# Mutating a minibinder against rubella virus p200

The target is the C-terminal helicase domain of rubella virus non-structural polyprotein p200.

Target sequence: RHTWRFPDCWAARLRAGLDYDIEGERTGIFACNLWDGRQVDLHLAFSRETVRRLHEAGIRAYTVREAQGMSVGTACIHVGRDGTDVALALTRDLAIVSLTRASDALYLHELEDGSLRAAGLSAFLDAGALAELKEVPAGID

Starting binder sequence: GVKELTKAEAREILERYETRRDEEDGVTLAPYFDEEDGRPYLAALIYDDDGDDDDVDSITSMLAIPLN

Here is the predicted structure of the unmutated complex.
Amino acid sequence: RHTWRFPDCWAARLRAGLDYDIEGERTGIFACNLWDGRQVDLHLAFSRETVRRLHEAGIRAYTVREAQGMSVGTACIHVGRDGTDVALALTRDLAIVSLTRASDALYLHELEDGSLRAAGLSAFLDAGALAELKEVPAGID
Amino acid sequence: GVKELTKAEAREILERYETRRDEEDGVTLAPYFDEEDGRPYLAALIYDDDGDDDDVDSITSMLAIPLN
């Protein structure tokens, strides 16, 4: 499978992390960092409860299931550490949807310490961002 | 780490342990204790949000997630 939506450097990381059979046709760079509060084109969460929490904080967000087929320049995935968020993020097809909406840059946000490791998404951070994550036990509190 | 459950394992866990169903997101959760490795897990069954929870064939993922 081939795509023009994002560069092959990102496709290679998806192949490695999810065994996702995809090649990027575009050359270029792609960054995946921790979210620092900046504006992005699309905010995503796995569970509807997390979407509601984001709405209460003034952030318009969609579930990953709702976002299927959307294509944007930049996105942020917000991840809680509750069972529903973690279970959905560990579901390969939903993880792929979440990681493939953005063409240029992706941001990951921990709603609770350790949520990205628990959800299996920390492996997709750029090395510098991965080094900034707190070391907490894997799994669900 | 996270384990993939067989259908038989998932069925046995759901019969023996208290479950919580999240119908909005198509997830059924059951905390359980694995007697072989001595550790607590959250069993998670993920299905389409309009799927039938009595039909194991509608389930897209069956996971055991470590509890801390």
């Amino acid at each position: 499978r081939h795509t023009w939506r994002f560069p092959d450097c990102w496709a290679a990381r998806l192949r490695a992390g999810l065994d996702y059979d995809i090649e990027g046709e575009r050359t270029g760079i792609f960054a995946c960092n921790l979210w620092d509060g900046r504006q992005v084109d699309l905010h995503l969460a796995f569970s509807r409860e997390t979407v509601r929490r984001l709405h209460e904080a003034g952030i318009r967000a969609y579930t990953v299931r709702e976002a299927q087929g959307m294509s944007v320049g930049t996105a942020c995935i917000h991840v809680g550490r509750d069972g529903t968020d973690v279970a959905l993020a560990l579901t390969r097809d939903l993880a792929i949807v979440s990681l493939t909406r953005a063409s240029d840059a992706l941001y990951l946000h921990e709603l609770e310490d350790g949520s990205l490791r628990a959800a299996g998404l920390s492996a997709f951070l750029d090395a510098g961002a991965l080094a900034e994550l707190k070391e907490v036990p894997a799994g669900i509190d | 780490g996270v384990k993939e459950l067989t259908k038989a394992e998932a069925r046995e866990i759901l019969e023996r342990y208290e479950t919580r169903r999240d119908e909005e997101d198509g997830v059924t959760l059951a905390p359980y204790f694995d007697e072989e490795d001595g550790r607590p897990y959250l069993a998670a069954l993920i299905y389409d949000d309009d799927g039938d929870d009595d039909d194991v064939d509608s389930i897209t993922s069956m996971l055991a997630i470590p509890l801390n």

Every structure and outcome here is a model's prediction, and none comes from an experiment.

Design 1. Binder mutations I46→V and S61→H: keep or toss? Prediction: Toss; binding worsens sharply. In the parent sequence, here the starting binder, I46 in strand 3 rests against the target's helical A87 and L88, while S61 in strand 4 grazes target T91. The mutant cannot be placed reliably on the target. Valine may be too short for that hydrophobic patch, or histidine too bulky for its edge.

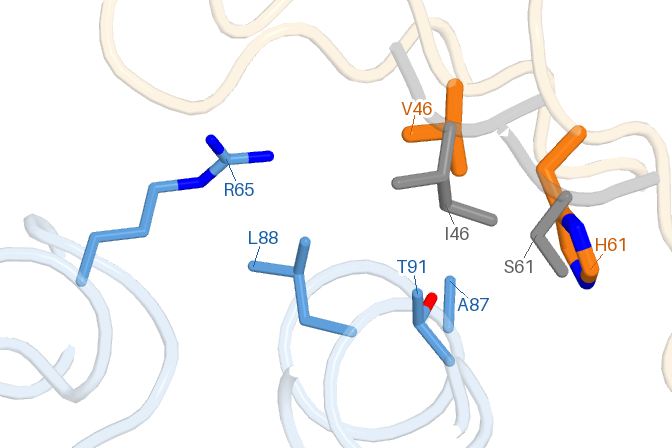
I46→V and S61→H, with old side chains in gray, new ones in orange, and target R65, A87, L88 and T91 in blue. In every panel, a dashed line is a polar contact in that particular model; the discussion ignores those that don't recur across predictions.

Design 2. How would you characterise the effect of T60→D and A64→G? Prediction: Severely impaired binding. Neither strand 4 position has a consistent target contact in the parent sequence, and the mutant has no dependable pose, so contacts do not explain the loss. Aspartate and glycine are both poor strand formers and may weaken the binder's fold.

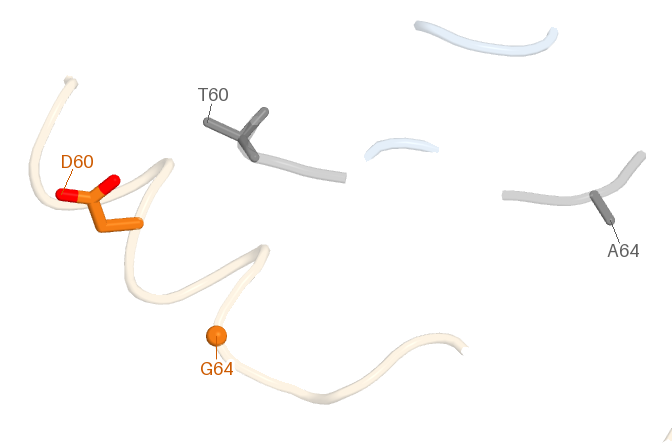
T60→D and A64→G overlaid on the parent's pose, with no target residue near enough to draw.

Design 3. Would you expect V2→L and P66→L to help the binder engage the target? Prediction: No, engagement seems unaffected, and the parent sequence stays. Near the binder's N-terminus, leucine meets target L90 as valine does. In strand 4, L66 retains proline's backbone-to-backbone hydrogen bond with target I140. The swaps are probably tolerated because one preserves a hydrophobic contact and the other involves a bond made by the main chain.

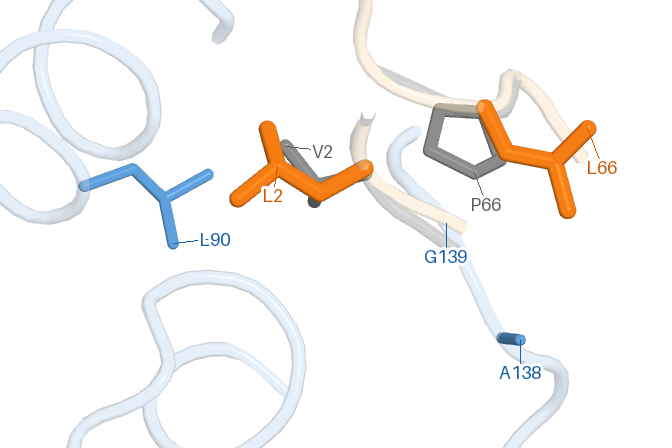
P66→L and V2→L with target L90, A138 and G139.

Design 4. V27→M and N68→I: keep or toss? Prediction: Toss; binding becomes much weaker. Binder V27, in strand 2, lies against target L88. The terminal N68 hydrogen-bonds to target D141 and to the backbones of target A138 and I140. No trustworthy complex emerges for the mutant. Isoleucine cannot make side-chain hydrogen bonds, and methionine may fit poorly in valine's space; either could be responsible.

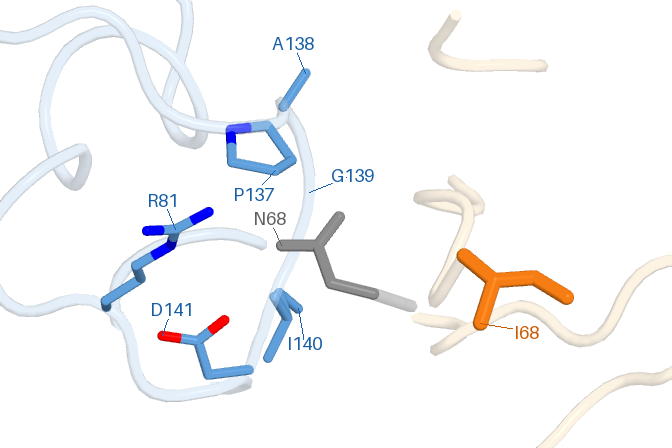
N68→I overlaid on the parent's pose, with target R81 and P137 through D141.

Design 5. What is the binding outcome of E24→D and I65→V? Prediction: Greatly impaired binding. In a binder loop, D24 still contacts target R48 but lacks E24's salt bridge to target R52. In strand 4, I65 touches target V86, A87, L90 and I140, whereas valine reaches only I140. Binder P66 also loses its backbone bond to that residue. Both mutations shorten a side chain while preserving its chemistry, which suggests that reach matters at one or both sites.

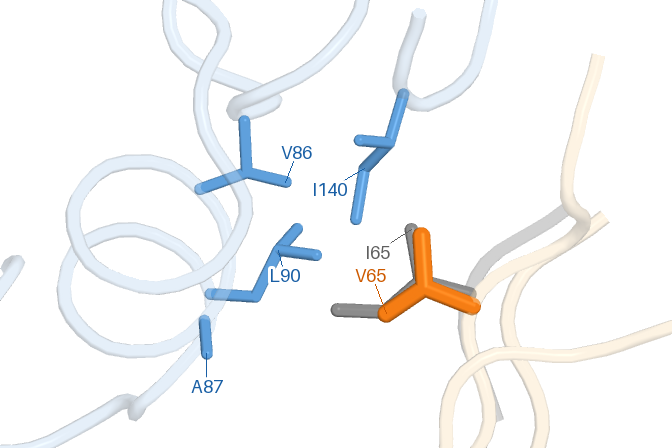
I65→V with target V86, A87, L90 and I140.

Design 6. Should D22→K and N68→M help engagement? Prediction: No, they should hinder it badly. In the parent sequence, D22 in strand 1 hydrogen-bonds to target T84, and N68 bonds to the target's C-terminal tail. The mutant's placement is too uncertain to read contacts from. Lysine reverses a charge near an arginine-bearing target surface, and methionine removes a polar amide, so both are plausible causes.

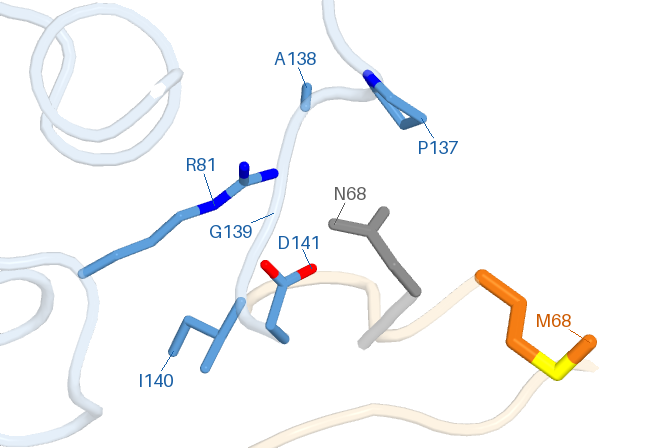
N68→M superimposed on the parent's pose, beside target R81 and P137 through D141.

Design 7. R20→E and P66→N: keep or toss? Prediction: Toss; binding worsens. Binder R20, in strand 1, only brushes target T84, and E20 makes no lasting contact. N66 lacks proline's backbone bond to target I140, and binder L42 and I65 lose I140 as well. Since leucine preserves that bond in design 3, proline itself seems dispensable, though a nonpolar residue may hold this strand end in position better than asparagine.

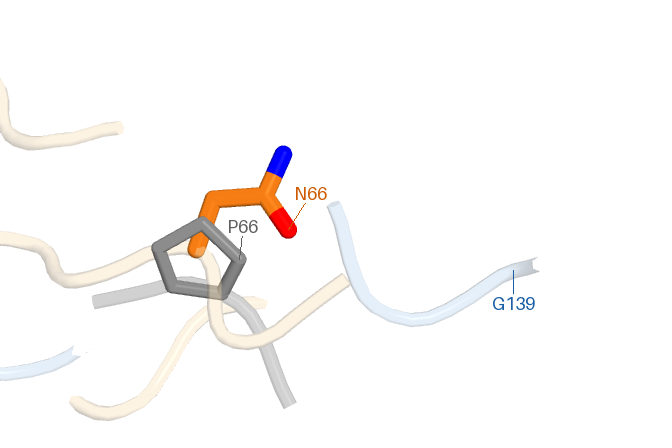
P66→N with target G139.

Design 8. How would you characterise binding after V27→H and S61→N? Prediction: Severely impaired. The parent's V27 sits against target L88 and its S61 skims target T91, but the mutant finds no convincing pose. A polar histidine ring is probably a poor partner for leucine, although the accompanying mutation at 61 prevents a firm assignment.

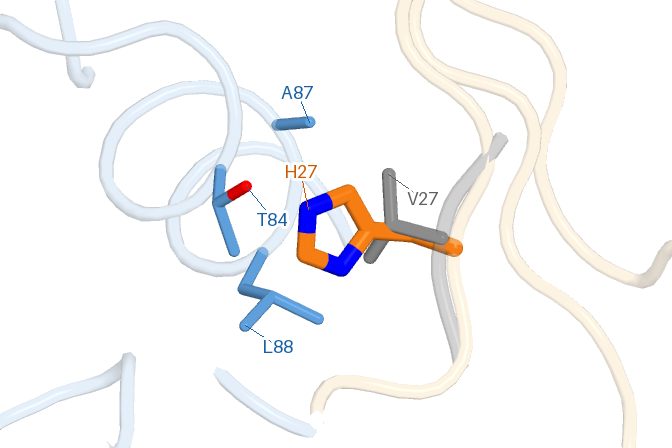
V27→H overlaid on the parent's pose, with target T84, A87 and L88.

Design 9. Would you expect E24→L and D25→K to help? Prediction: No, they should strongly hinder engagement. In this binder loop, E24 pairs with target R52, while D25 nestles among target S47, R48, T84 and L88. D25 also hydrogen-bonds to the backbone of target R48 and, through its own backbone, to target R65. The mutant cannot be positioned with confidence. Removing two negative charges and adding a positive one probably suits these arginines poorly.

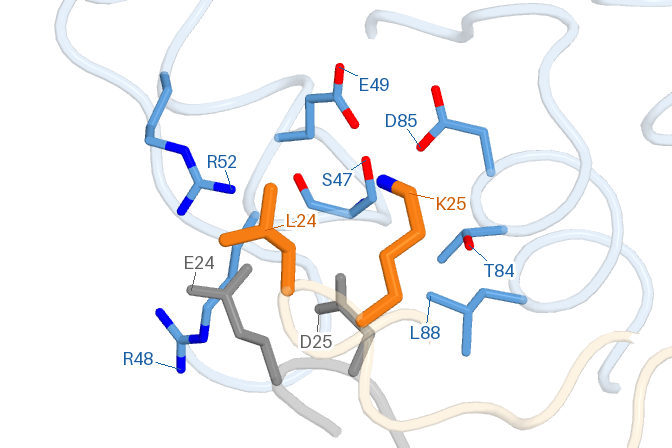
D25→K and E24→L on the parent's pose, with target residues including S47, R48, R52, T84 and L88.

Design 10. G26→Q and V27→R: keep or toss? Prediction: Toss; binding falls steeply. In the parent's strand 2, G26 lightly touches target R65 and V27 meets target L88. The mutant has no reliable bound structure. Arginine would put a charge against a hydrophobic residue, and glutamine may resist a backbone shape that glycine allows. As in designs 4 and 8, valine gives way to something larger, but never in isolation.

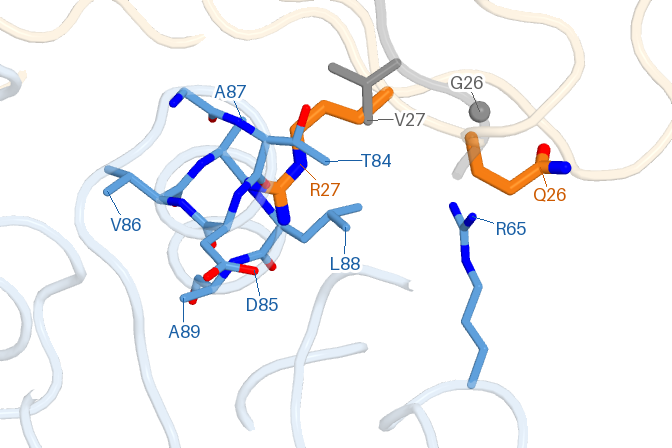
V27→R and G26→Q on the parent's pose, with target R65 and G83 through A89.

Design 11. What happens to binding with R20→E and G26→N? Prediction: It is greatly impaired. Binder E20 gives up arginine's faint contact with target T84, and N26 grazes target R65 much as glycine does. However, the neighbouring binder V27 loses its contact with target L88. Replacing glycine may shift the local backbone, though a contribution from E20 cannot be excluded.

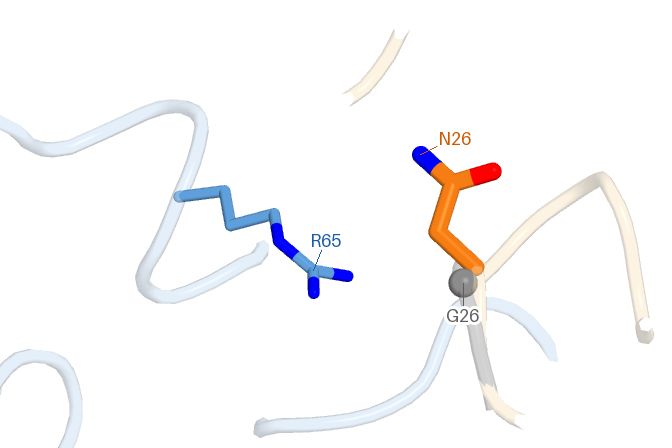
G26→N with target R65.

Design 12. Are R20→G and L42→S likely to help engagement? Prediction: No, they should hinder it. In the parent sequence, L42 in strand 3 leans on target I140 and R20 brushes target T84; neither replacement holds a target contact. Binder I65 also loses I140, as do the backbone bonds from P66 and N68. Leucine may help form a hydrophobic seat for the target's tail that small, polar serine cannot supply.

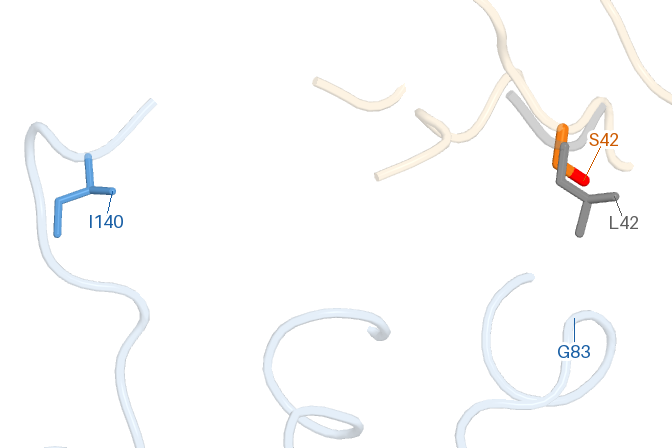
L42→S with target G83 and I140.

Design 13. D22→H and E24→F: keep or toss? Prediction: Toss; binding worsens drastically. The parent's D22 hydrogen-bonds to target T84, and its E24 lies along target R48 and pairs with target R52. Where the mutant sits is unclear. Two rings replace two acids, so lost charge attraction, added bulk or both may be to blame.

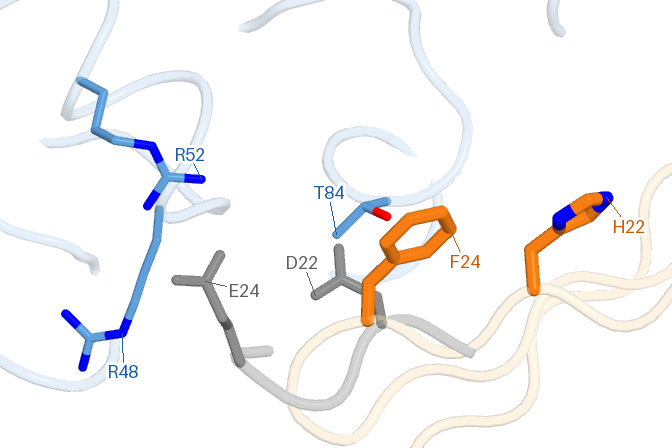
E24→F and D22→H overlaid on the parent's pose, with target R48, R52 and T84.

Design 14. How would you characterise the effect of P31→R and P40→R? Prediction: Improved binding, and this design becomes the parent sequence. Neither proline, in strands 2 and 3 respectively, has a regular target contact. Binder R31 now hydrogen-bonds to the backbone of target D141, while R40 remains without a partner. Binder L42 also gains a contact with target G83. The new bond may help secure the target's tail, and removing prolines may regularise the binder's sheet, but the two mutations' shares cannot be separated.

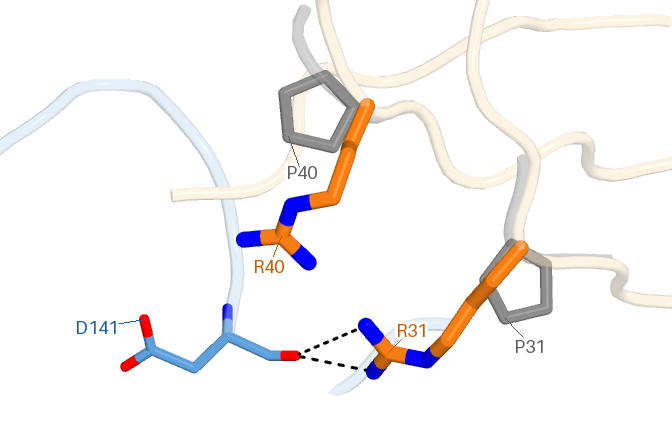
P31→R and P40→R with target D141.

Design 15. Would you expect R20→E and D22→N to help this new parent sequence? Prediction: Yes, they should improve binding, and both are carried forward with R31 and R40. In strand 1, E20 loses arginine's slight contact with target T84, and N22 merely grazes T84 where aspartate makes a hydrogen bond. These contacts do not explain the gain. The result does suggest that this bond is dispensable, and that the losses in designs 7 and 11 may owe more to the mutations accompanying R20→E, although the parent differs.

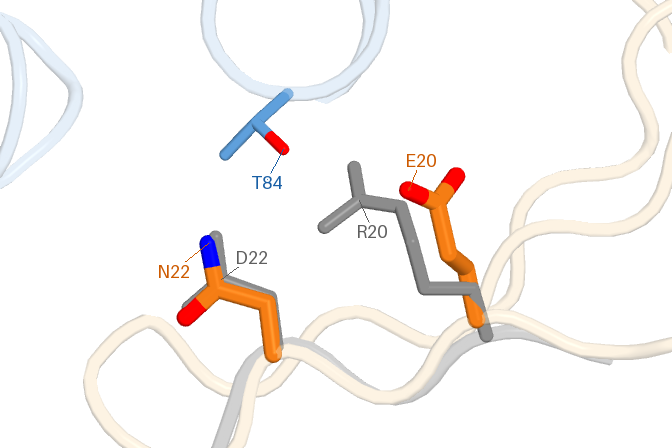
D22→N and R20→E with target T84.

Design 16. E24→W and G26→D: keep or toss? Prediction: Toss; binding worsens. Binder W24 still lies against target R48 and makes a backbone hydrogen bond to it, but the salt bridge to target R52 disappears. D26 forms a salt bridge with target R65, which glycine only brushes, while binder L29 loses target G83. The new ion pair apparently fails to offset the lost contacts or the cost of replacing glycine.

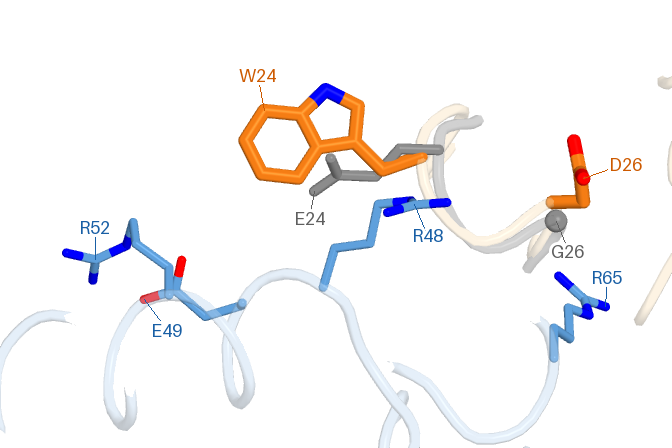
E24→W and G26→D with target R48, E49, R52 and R65.

The best overall is design 15, which carries R20→E, D22→N, P31→R and P40→R. It is predicted to bind better than the starting binder, and its interface is modelled with confidence.

Final sequence: GVKELTKAEAREILERYETERNEEDGVTLARYFDEEDGRRYLAALIYDDDGDDDDVDSITSMLAIPLN

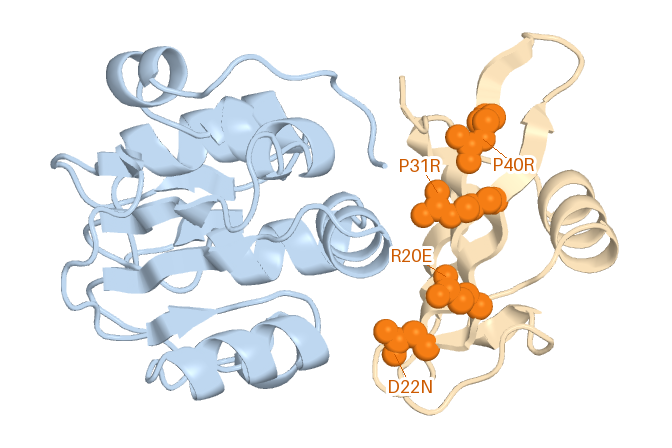
The whole final complex, with the target pale blue, the binder pale orange and the side chains that differ from the start as orange spheres.

The predictions favor a binder that matches three parts of this target, though the paired mutations make each single-position preference an inference. Facing target R48, R52 and R65, they favor an acidic loop: a long glutamate at binder position 24 and aspartate at 25, followed by glycine at 26.

Along the target's helical surface from G83 to L90, they favor aliphatic side chains, especially a compact valine at binder position 27 and isoleucines at 46 and 65, supported by V2, L29 and L63. At the target's tail, they favor binder L42 and I65 against target I140, backbone bonds from positions 66 and 68, and polar N68 and R31 reaching target D141.

Arginines in place of the strand prolines at 31 and 40 are favored as a pair, as is E20 with N22, and leucines at 2 and 66 are tolerated. The changes to avoid are removing the loop's acids, enlarging positions 26 or 27, shortening the central hydrophobic residues or making them polar, making position 68 nonpolar, and putting poor strand formers into strand 4.